The target was a bacterial protein containing a polymerase nucleotidyl transferase domain, and the binder was a nanobody. The site spanned helices, strands and loops, with exposed hydrophobic side chains bordered by charged ones.

Target sequence: MNGDTKTRAVIKKLVQRLVAGYAPEKIILFGSYAYGRPDADSDIDLLIIKATRERFFDRLDTVRRVTTGTHPHIPFEPIVLTPKEVERRVKAGDQFLSEILQKGEVLYAA

Starting nanobody: QVQLVESGGGLVQAGGSLRLSCAASGSINNFLLQGWYRQAPGKQRELVAAILFGGTIDYADSVKGRFTLSRDNAKNTVYLQMNSLKPEDTAVYYCNVKRGGSYWGQGTQVTVSS

Computed backbone of the complex, before any changes:
């Protein structure tokens, strides 16, 4: 798990940057690093829940800017949803979002 | 487990067009996100076009109006039509599906010469 330990340090840094620069309501780790078996090619998958009026791609641009530091050596692929979007998708039967909320690792909650 | 295979990359002159395809090994009925990323030499991989749960499609500003994402559910295939290509569009293009985990194709090279 030494490679996982280095990845966890990167994840901690990403969370610190997001909290300081974006102030999300919640950050949830999902995918291989949360409940799978990560390998050298695995992404850091974060669900970021943030109340915002930005459109989906503008949120990603903001996250990229806030996490600028050019230090993650591991692919980082965030998804940013608003609390209302999370609620709506769960009610509409988005089973994978529901799984993330149930089984994901909460890294930060405001 | 989902396997994704990209095709349609190549060399094209600036102003030209290419159509990328991403065939999935099985039906993808549910997903958090399905779309295309690209990675230029020395740069981080970036999302350029995506279909979200419920069918909403959105694009990065750098490609909006030039690229069109579409899906053929019967063929389990997603397409990226790339028009008015510029040298800065040169990259390896990867298709991606997020559905509890993240699944990637092997990538297809797009090179836009000036």
């Amino acid at each position: 798990m030494n490679g996982d330990t280095k990845t966890r340090a990167v994840i901690k840094k990403l969370v610190q940057r997001l909290v300081a620069g974006y102030a999300p309501e919640k950050i949830i780790l999902f995918g291989s690093y949360a409940y799978g078996r990560p390998d050298a090619d695995s992404d850091i998958d974060l669900l970021i829940i943030k109340a915002t009026r930005e459109r989906f791609f503008d949120r990603l641009d903001t996250v990229r800017r806030v996490t600028t530091g050019t230090h993650p050596h591991i692919p980082f692929e965030p998804i940013v949803l608003t609390p209302k979007e999370v609620e709506r998708r769960v009610k509409a039967g988005d089973q994978f979002l529901s799984e993330i909320l149930q089984k994901g690792e909460v890294l930060y909650a405001a | 487990q989902v396997q994704l295979v990209e095709s349609g990359g190549g060399l094209v002159q600036a102003g030209g067009s290419l159509r990328l395809s991403c065939a999935a090994s099985g039906s993808i009925n549910n997903f958090l996100l399905q779309g295309w990323y690209r990675q230029a030499p020395g740069k981080q991989r970036e999302l350029v076009a995506a279909i979200l749960f419920g069918g909403t499609i959105d694009y990065a500003d750098s490609v909006k109006g030039r690229f069109t994402l579409s899906r053929d559910n019967a063929k389990n295939t997603v397409y990226l039509q790339m028009n008015s290509l510029k040298p800065e569009d040169t990259a390896v293009y990867y298709c991606n599906v997020k559905r509890g985990g993240s699944y990637w194709g092997q990538g297809t090279q797009v090179t836009v010469s000036s």

Residues are numbered sequentially along each chain, not by an antibody scheme. At the start, binder L33, L47, A50, L52 and A60 gathered around target F56 and F57. Residues from the binding loops CDR1 and CDR3 lay against target I79 and F96, while salt bridges reached target D43, R55 and E77.

Every structure and outcome here came from computational prediction, not from an experiment.

## Variant 1: positions 32 and 52

L32->I + L52->Y scored far below the starting design. Binder L32 in CDR1 had rested on target I79 and L97, and binder L52 in CDR2 on target F56. The variant could not be placed reliably on the target. Both swaps kept hydrophobic surface but changed its shape, so a poor fit at either position was plausible.

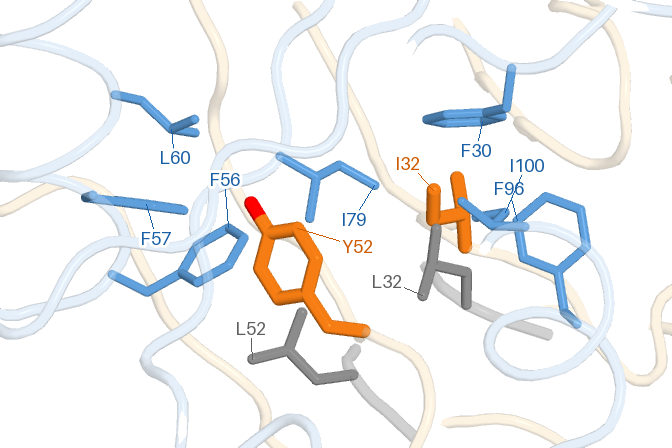
L32->I + L52->Y, with old side chains in gray, new ones in orange and target residues, including F56, I79 and F96, in blue. Here and below, any dashes link polar atoms that lie close in one sampled model; some don't hold up in repeat predictions, and the text doesn't count them.

## Variant 2: positions 33 and 50

L33->A + A50->S brought a large predicted loss. Binder L33 and A50 had touched target F56 and F57, respectively, and no trustworthy complex emerged after the swaps. Trimming a leucine removes hydrophobic surface, while serine adds a hydroxyl that is costly to bury. Either could have hurt beside these rings.

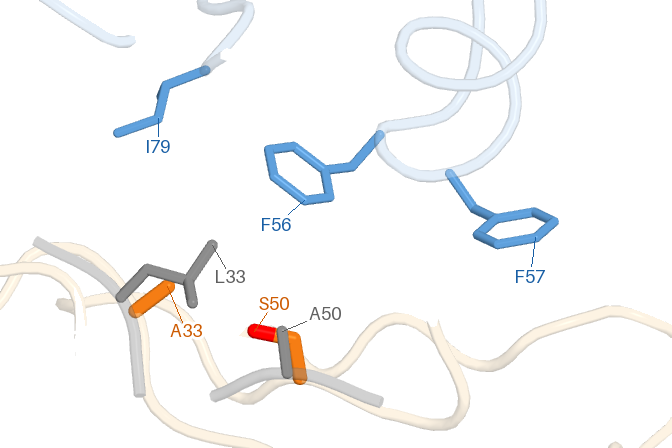
L33->A + A50->S beside target F56, F57 and I79.

## Variant 3: positions 50 and 59

A50->L + Y59->L was expected to reduce affinity sharply. Binder A50 had sat against target F57, and the backbone of binder Y59 had hydrogen-bonded to target R55. Leucine may have been too bulky for the alanine's place, but the new arrangement was too uncertain to tell.

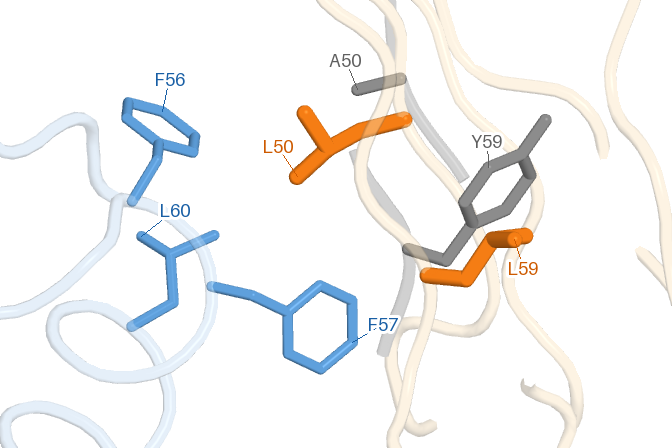
A50->L + Y59->L near target F56, F57 and L60.

## Variant 4: positions 30 and 50

N30->D + A50->L also scored far below the start, again without a dependable structure. Binder N30 had leaned on target F96, where a negative charge might be unwelcome. The recurrence of A50->L pointed toward crowding at target F57, though it did not isolate that swap.

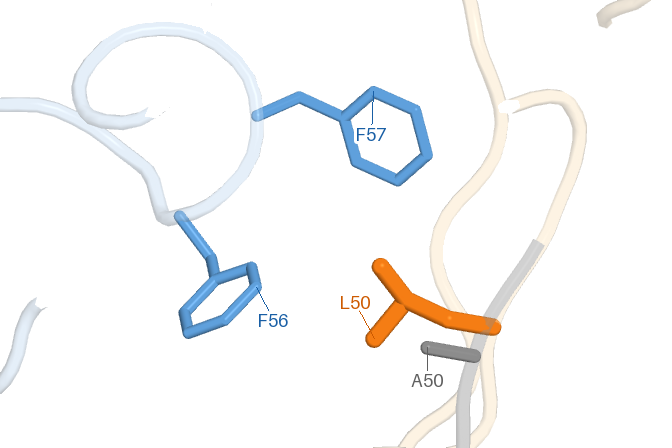
A50->L with target F56 and F57.

## Variant 5: positions 53 and 100

F53->I + G100->K produced a predicted loss. In CDR3, binder K100 kept glycine's backbone hydrogen bond to target Y35 and added a backbone bond to target G31, contact with target F96 and a salt bridge to target E99. In CDR2, I53 stayed against target R89 and D94 but lacked phenylalanine's contact with target A92. Losing the ring may have outweighed the lysine's additions.

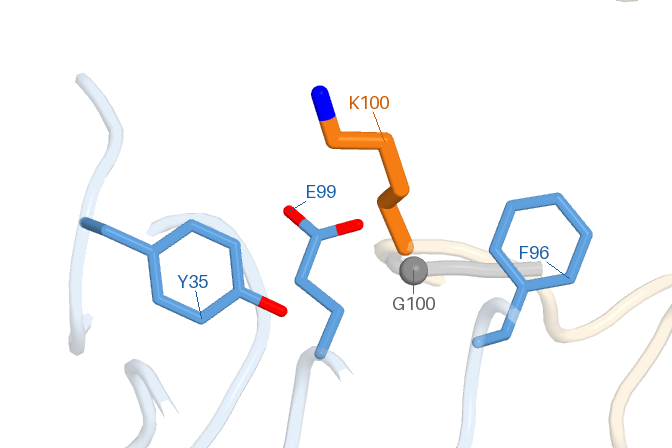
G100->K among target Y35, F96 and E99.

## Variant 6: positions 32 and 58

With L32->E + D58->A, the predicted loss was large, and no convincing placement remained. The first swap put a charge where leucine had met target I79 and L97. The second removed the binder carboxylate that had paired with target R55. Both were plausible costs.

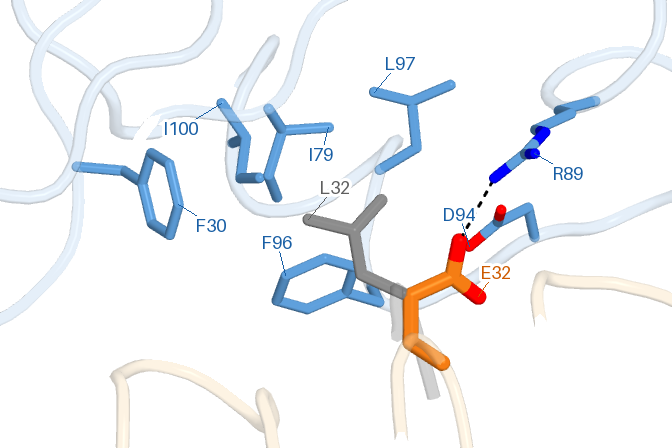
L32->E surrounded by target residues including I79, F96 and L97.

## Variant 7: positions 55 and 100

G55->E + G100->R scored above the start and became the running best. Binder position 55, in CDR2, had no consistent target contact before or after. Binder R100 traded glycine's bond to target Y35 for a backbone bond to target G31, lay against target F96 and formed a salt bridge with target E99. A long, positive side chain suits an aromatic ring beside an acid, making arginine the likelier contributor, although neither swap was tested alone.

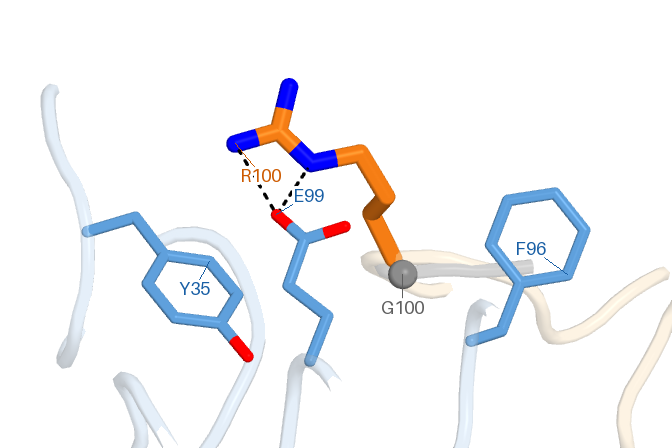
G100->R near target Y35, F96 and E99.

## Variant 8: positions 59 and 99

Y59->S + R99->G scored about level with the running best and was not kept. Binder Y59's backbone bond to target R55 and binder R99's packing against target F96 both dwindled to glancing contact. Binder I57 newly met target F56 and F57, which may have compensated.

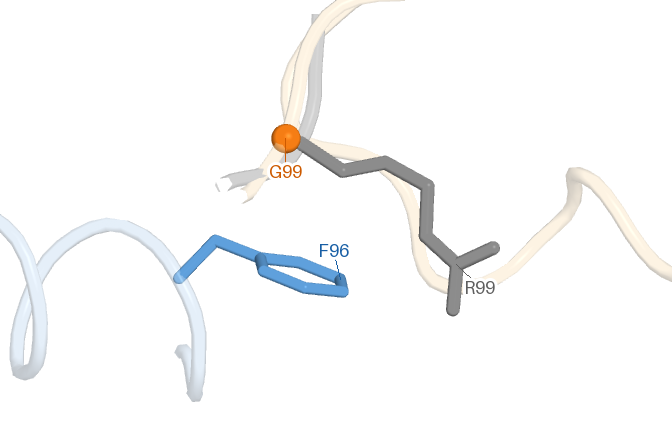
R99->G beside target F96.

## Variant 9: positions 58 and 99

D58->Y + R99->S left predicted affinity essentially unchanged, so the running best stood. Binder Y58 gave up the salt bridge to target R55 but lay against target F56 and F57, perhaps replacing charge pairing with aromatic packing. Binder S99 touched target F96, as arginine had.

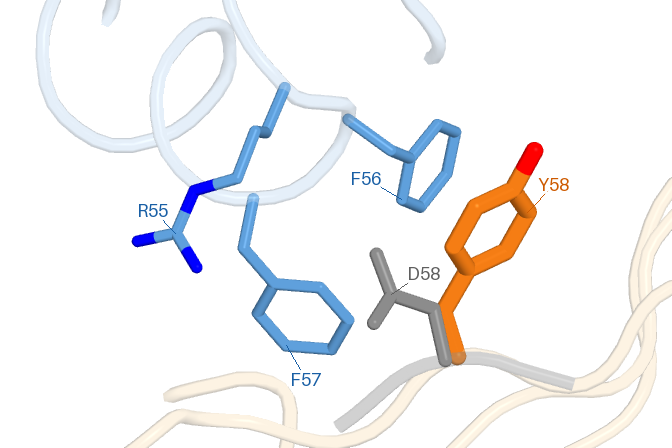
D58->Y with target R55, F56 and F57.

## Variant 10: position 58

On its own, D58->P scored below the running best. Proline lost the salt bridge to target R55 and only grazed target F57, while binder L33 came away from target F56. Unlike tyrosine, proline apparently offered little in exchange for the charge, and its constrained backbone may have added to the cost.

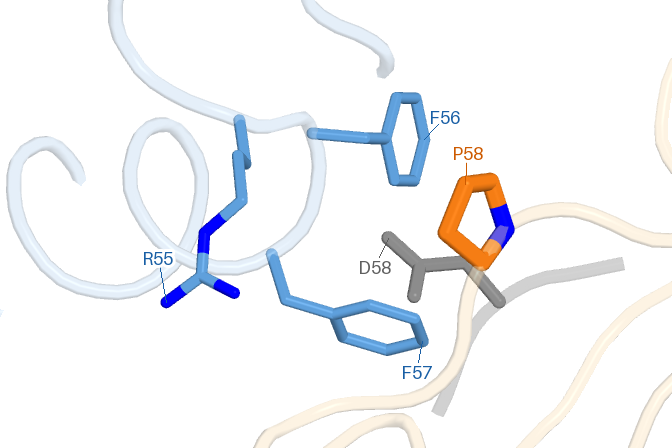
D58->P next to target R55, F56 and F57.

## Variant 11: position 99

R99->A delivered a large predicted gain and became the running best. Where arginine had rested against target F96, binder A99 made a backbone-to-backbone hydrogen bond with it. Binder N30 left that ring and hydrogen-bonded to target R89 and the backbones of target A92 and G93.

Removing the long side chain may have let the loops settle differently. Small size was no guarantee, however: glycine and serine had brought no gain here, though each came with a second swap.

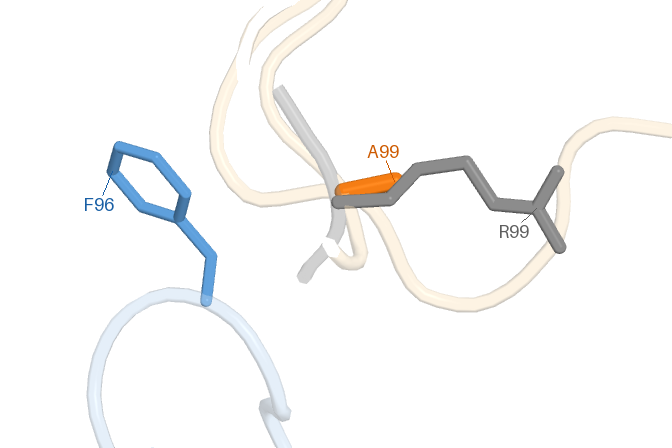
R99->A at target F96, with the old binder overlaid on the new pose.

## Variant 12: positions 50 and 102

A50->L + S102->T fell far below the running best. Binder L50 reached target F56 as well as F57, while binder position 102 went from brushing target F96 to brushing target D43, D45 and E77. The nanobody shifted, and its N30 lost the new hydrogen bonds. Leucine may have levered it out of position, consistent with the large loss in every pair containing A50->L.

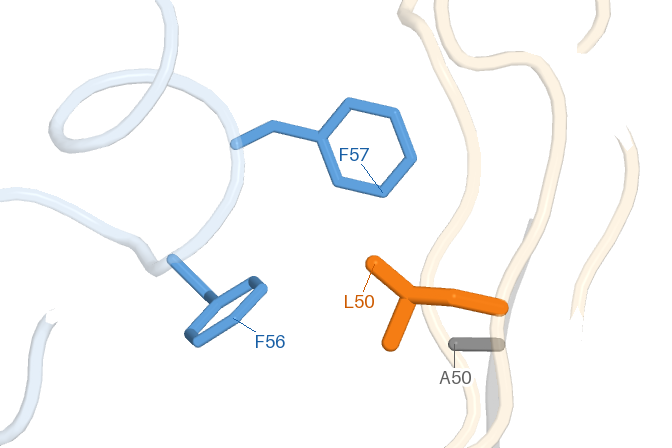
A50->L against target F56 and F57.

## Variant 13: positions 32 and 58

L32->I + D58->G was expected to reduce affinity. Binder I32 kept leucine's contacts with target F96 and L97 but met target I79 in place of L81. Binder G58 lost the salt bridge to target R55 and hardly reached the neighboring rings. Again the nanobody moved and its N30 hydrogen bonds disappeared, which either swap could have caused.

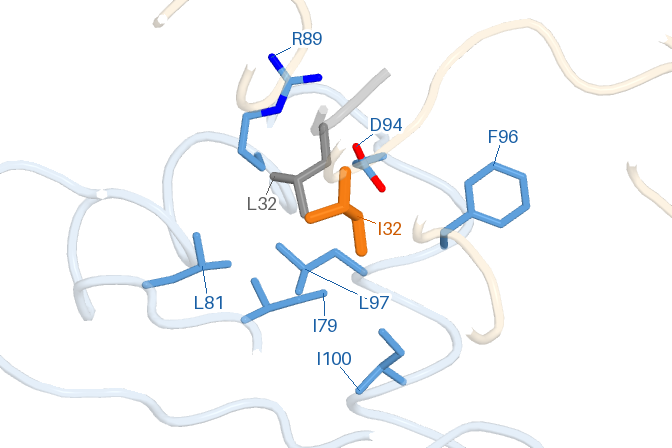
L32->I amid target residues including I79, L81, F96 and L97.

## Variant 14: positions 99 and 102

A99->N + S102->D gave a predicted gain and was carried forward. Binder N99 preserved the backbone bond to target F96, so that bond did not require alanine. Binder D102 settled against the same ring, which serine had only skimmed, but also sat near the like charge of target D45. The added packing may have outweighed the repulsion, though the contacts did not clearly explain the gain.

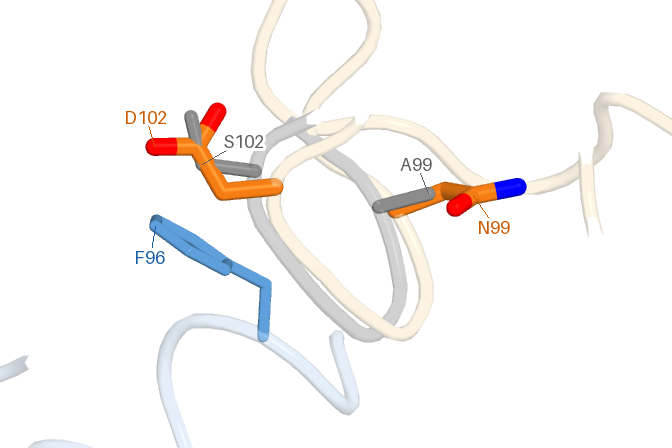
A99->N + S102->D beside target F96.

## Variant 15: position 32

L32->Q alone caused a large predicted loss. Leucine had nestled among target I79, L81 and F96, and with glutamine no reliable complex was found. The two side chains are similar in size, suggesting that this hydrophobic patch tolerated a polar amide poorly.

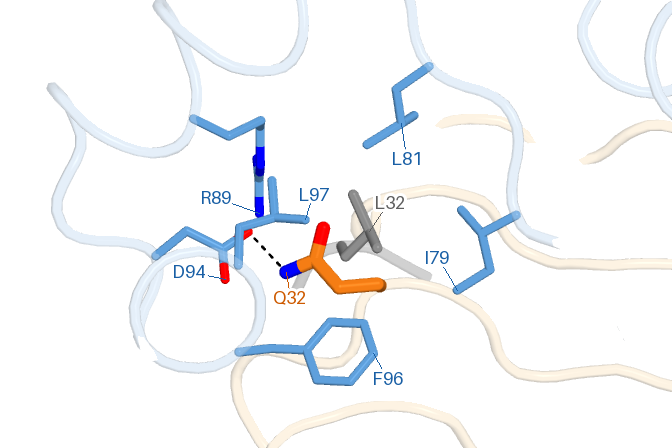
L32->Q with target residues including I79, L81 and F96.

## Variant 16: positions 98 and 100

K98->V + R100->L scored far below the running best. Binder V98 kept lysine's contact with target I79 but exchanged target F96 for F30. Binder R100 had by now been hydrogen-bonding to target Q95, whereas leucine lay against target F96 and E99, its backbone bonded to target Y35. The nanobody shifted and lost its N30 hydrogen bonds. One or both long, positive side chains may have helped hold it in place.

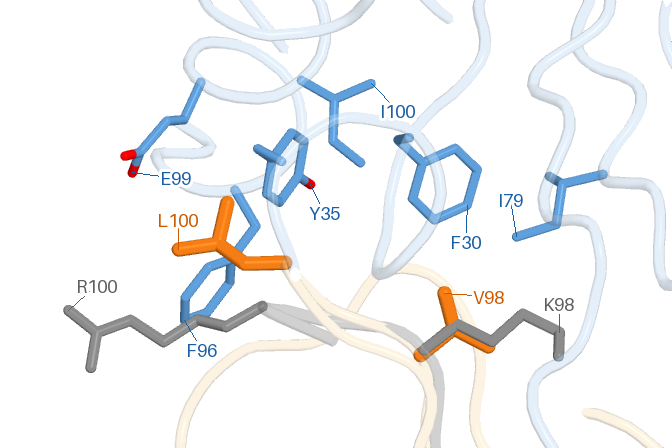
K98->V + R100->L near target I79, F96 and E99, with the old binder overlaid on the new pose.

## What this target wants

The best design overall was variant 14, which scored far above the start and had a confidently modelled interface. Its net changes were G55->E + R99->N + G100->R + S102->D.

Final sequence: QVQLVESGGGLVQAGGSLRLSCAASGSINNFLLQGWYRQAPGKQRELVAAILFGETIDYADSVKGRFTLSRDNAKNTVYLQMNSLKPEDTAVYYCNVKNRGDYWGQGTQVTVSS

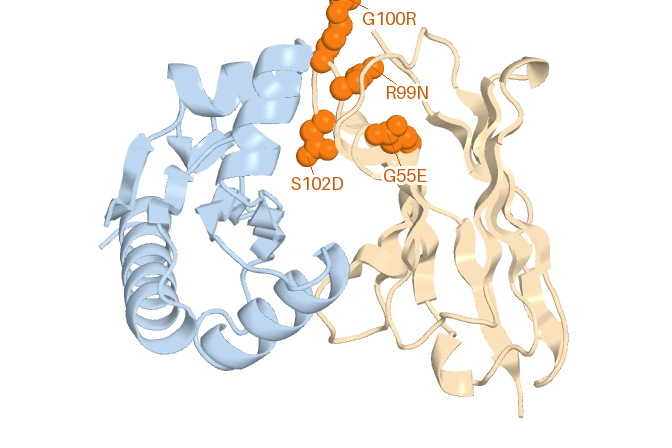
The final complex, with the target in pale blue, the binder in pale orange and side chains that differ from the start as orange spheres.

The predictions favored keeping two hydrophobic patches covered. Binder L32 suited target I79, L81 and F96, with binder F53 nearby on target L81, E85 and R89. Binder L33, L47, L52 and A60 covered target F56 and F57, with a small alanine apparently preferred at binder position 50.

Around these patches, the favored design paired binder D58 and D61 with target R55, and binder R45 with target D43 and E77. Of these binder positions, only 58 was varied, and tyrosine there appeared tolerable. The clearest gain came from replacing binder R99: alanine or asparagine allowed a backbone bond to target F96, accompanied by hydrogen bonds from binder N30. Long, positive side chains at binder positions 98 and 100 also belonged to the favored design, though that evidence came from paired swaps.

The predictions argued most directly against a polar residue at binder position 32 and proline at 58. Less directly, they discouraged bulk at binder position 50 and replacing both positive residues at 98 and 100 with hydrophobic ones.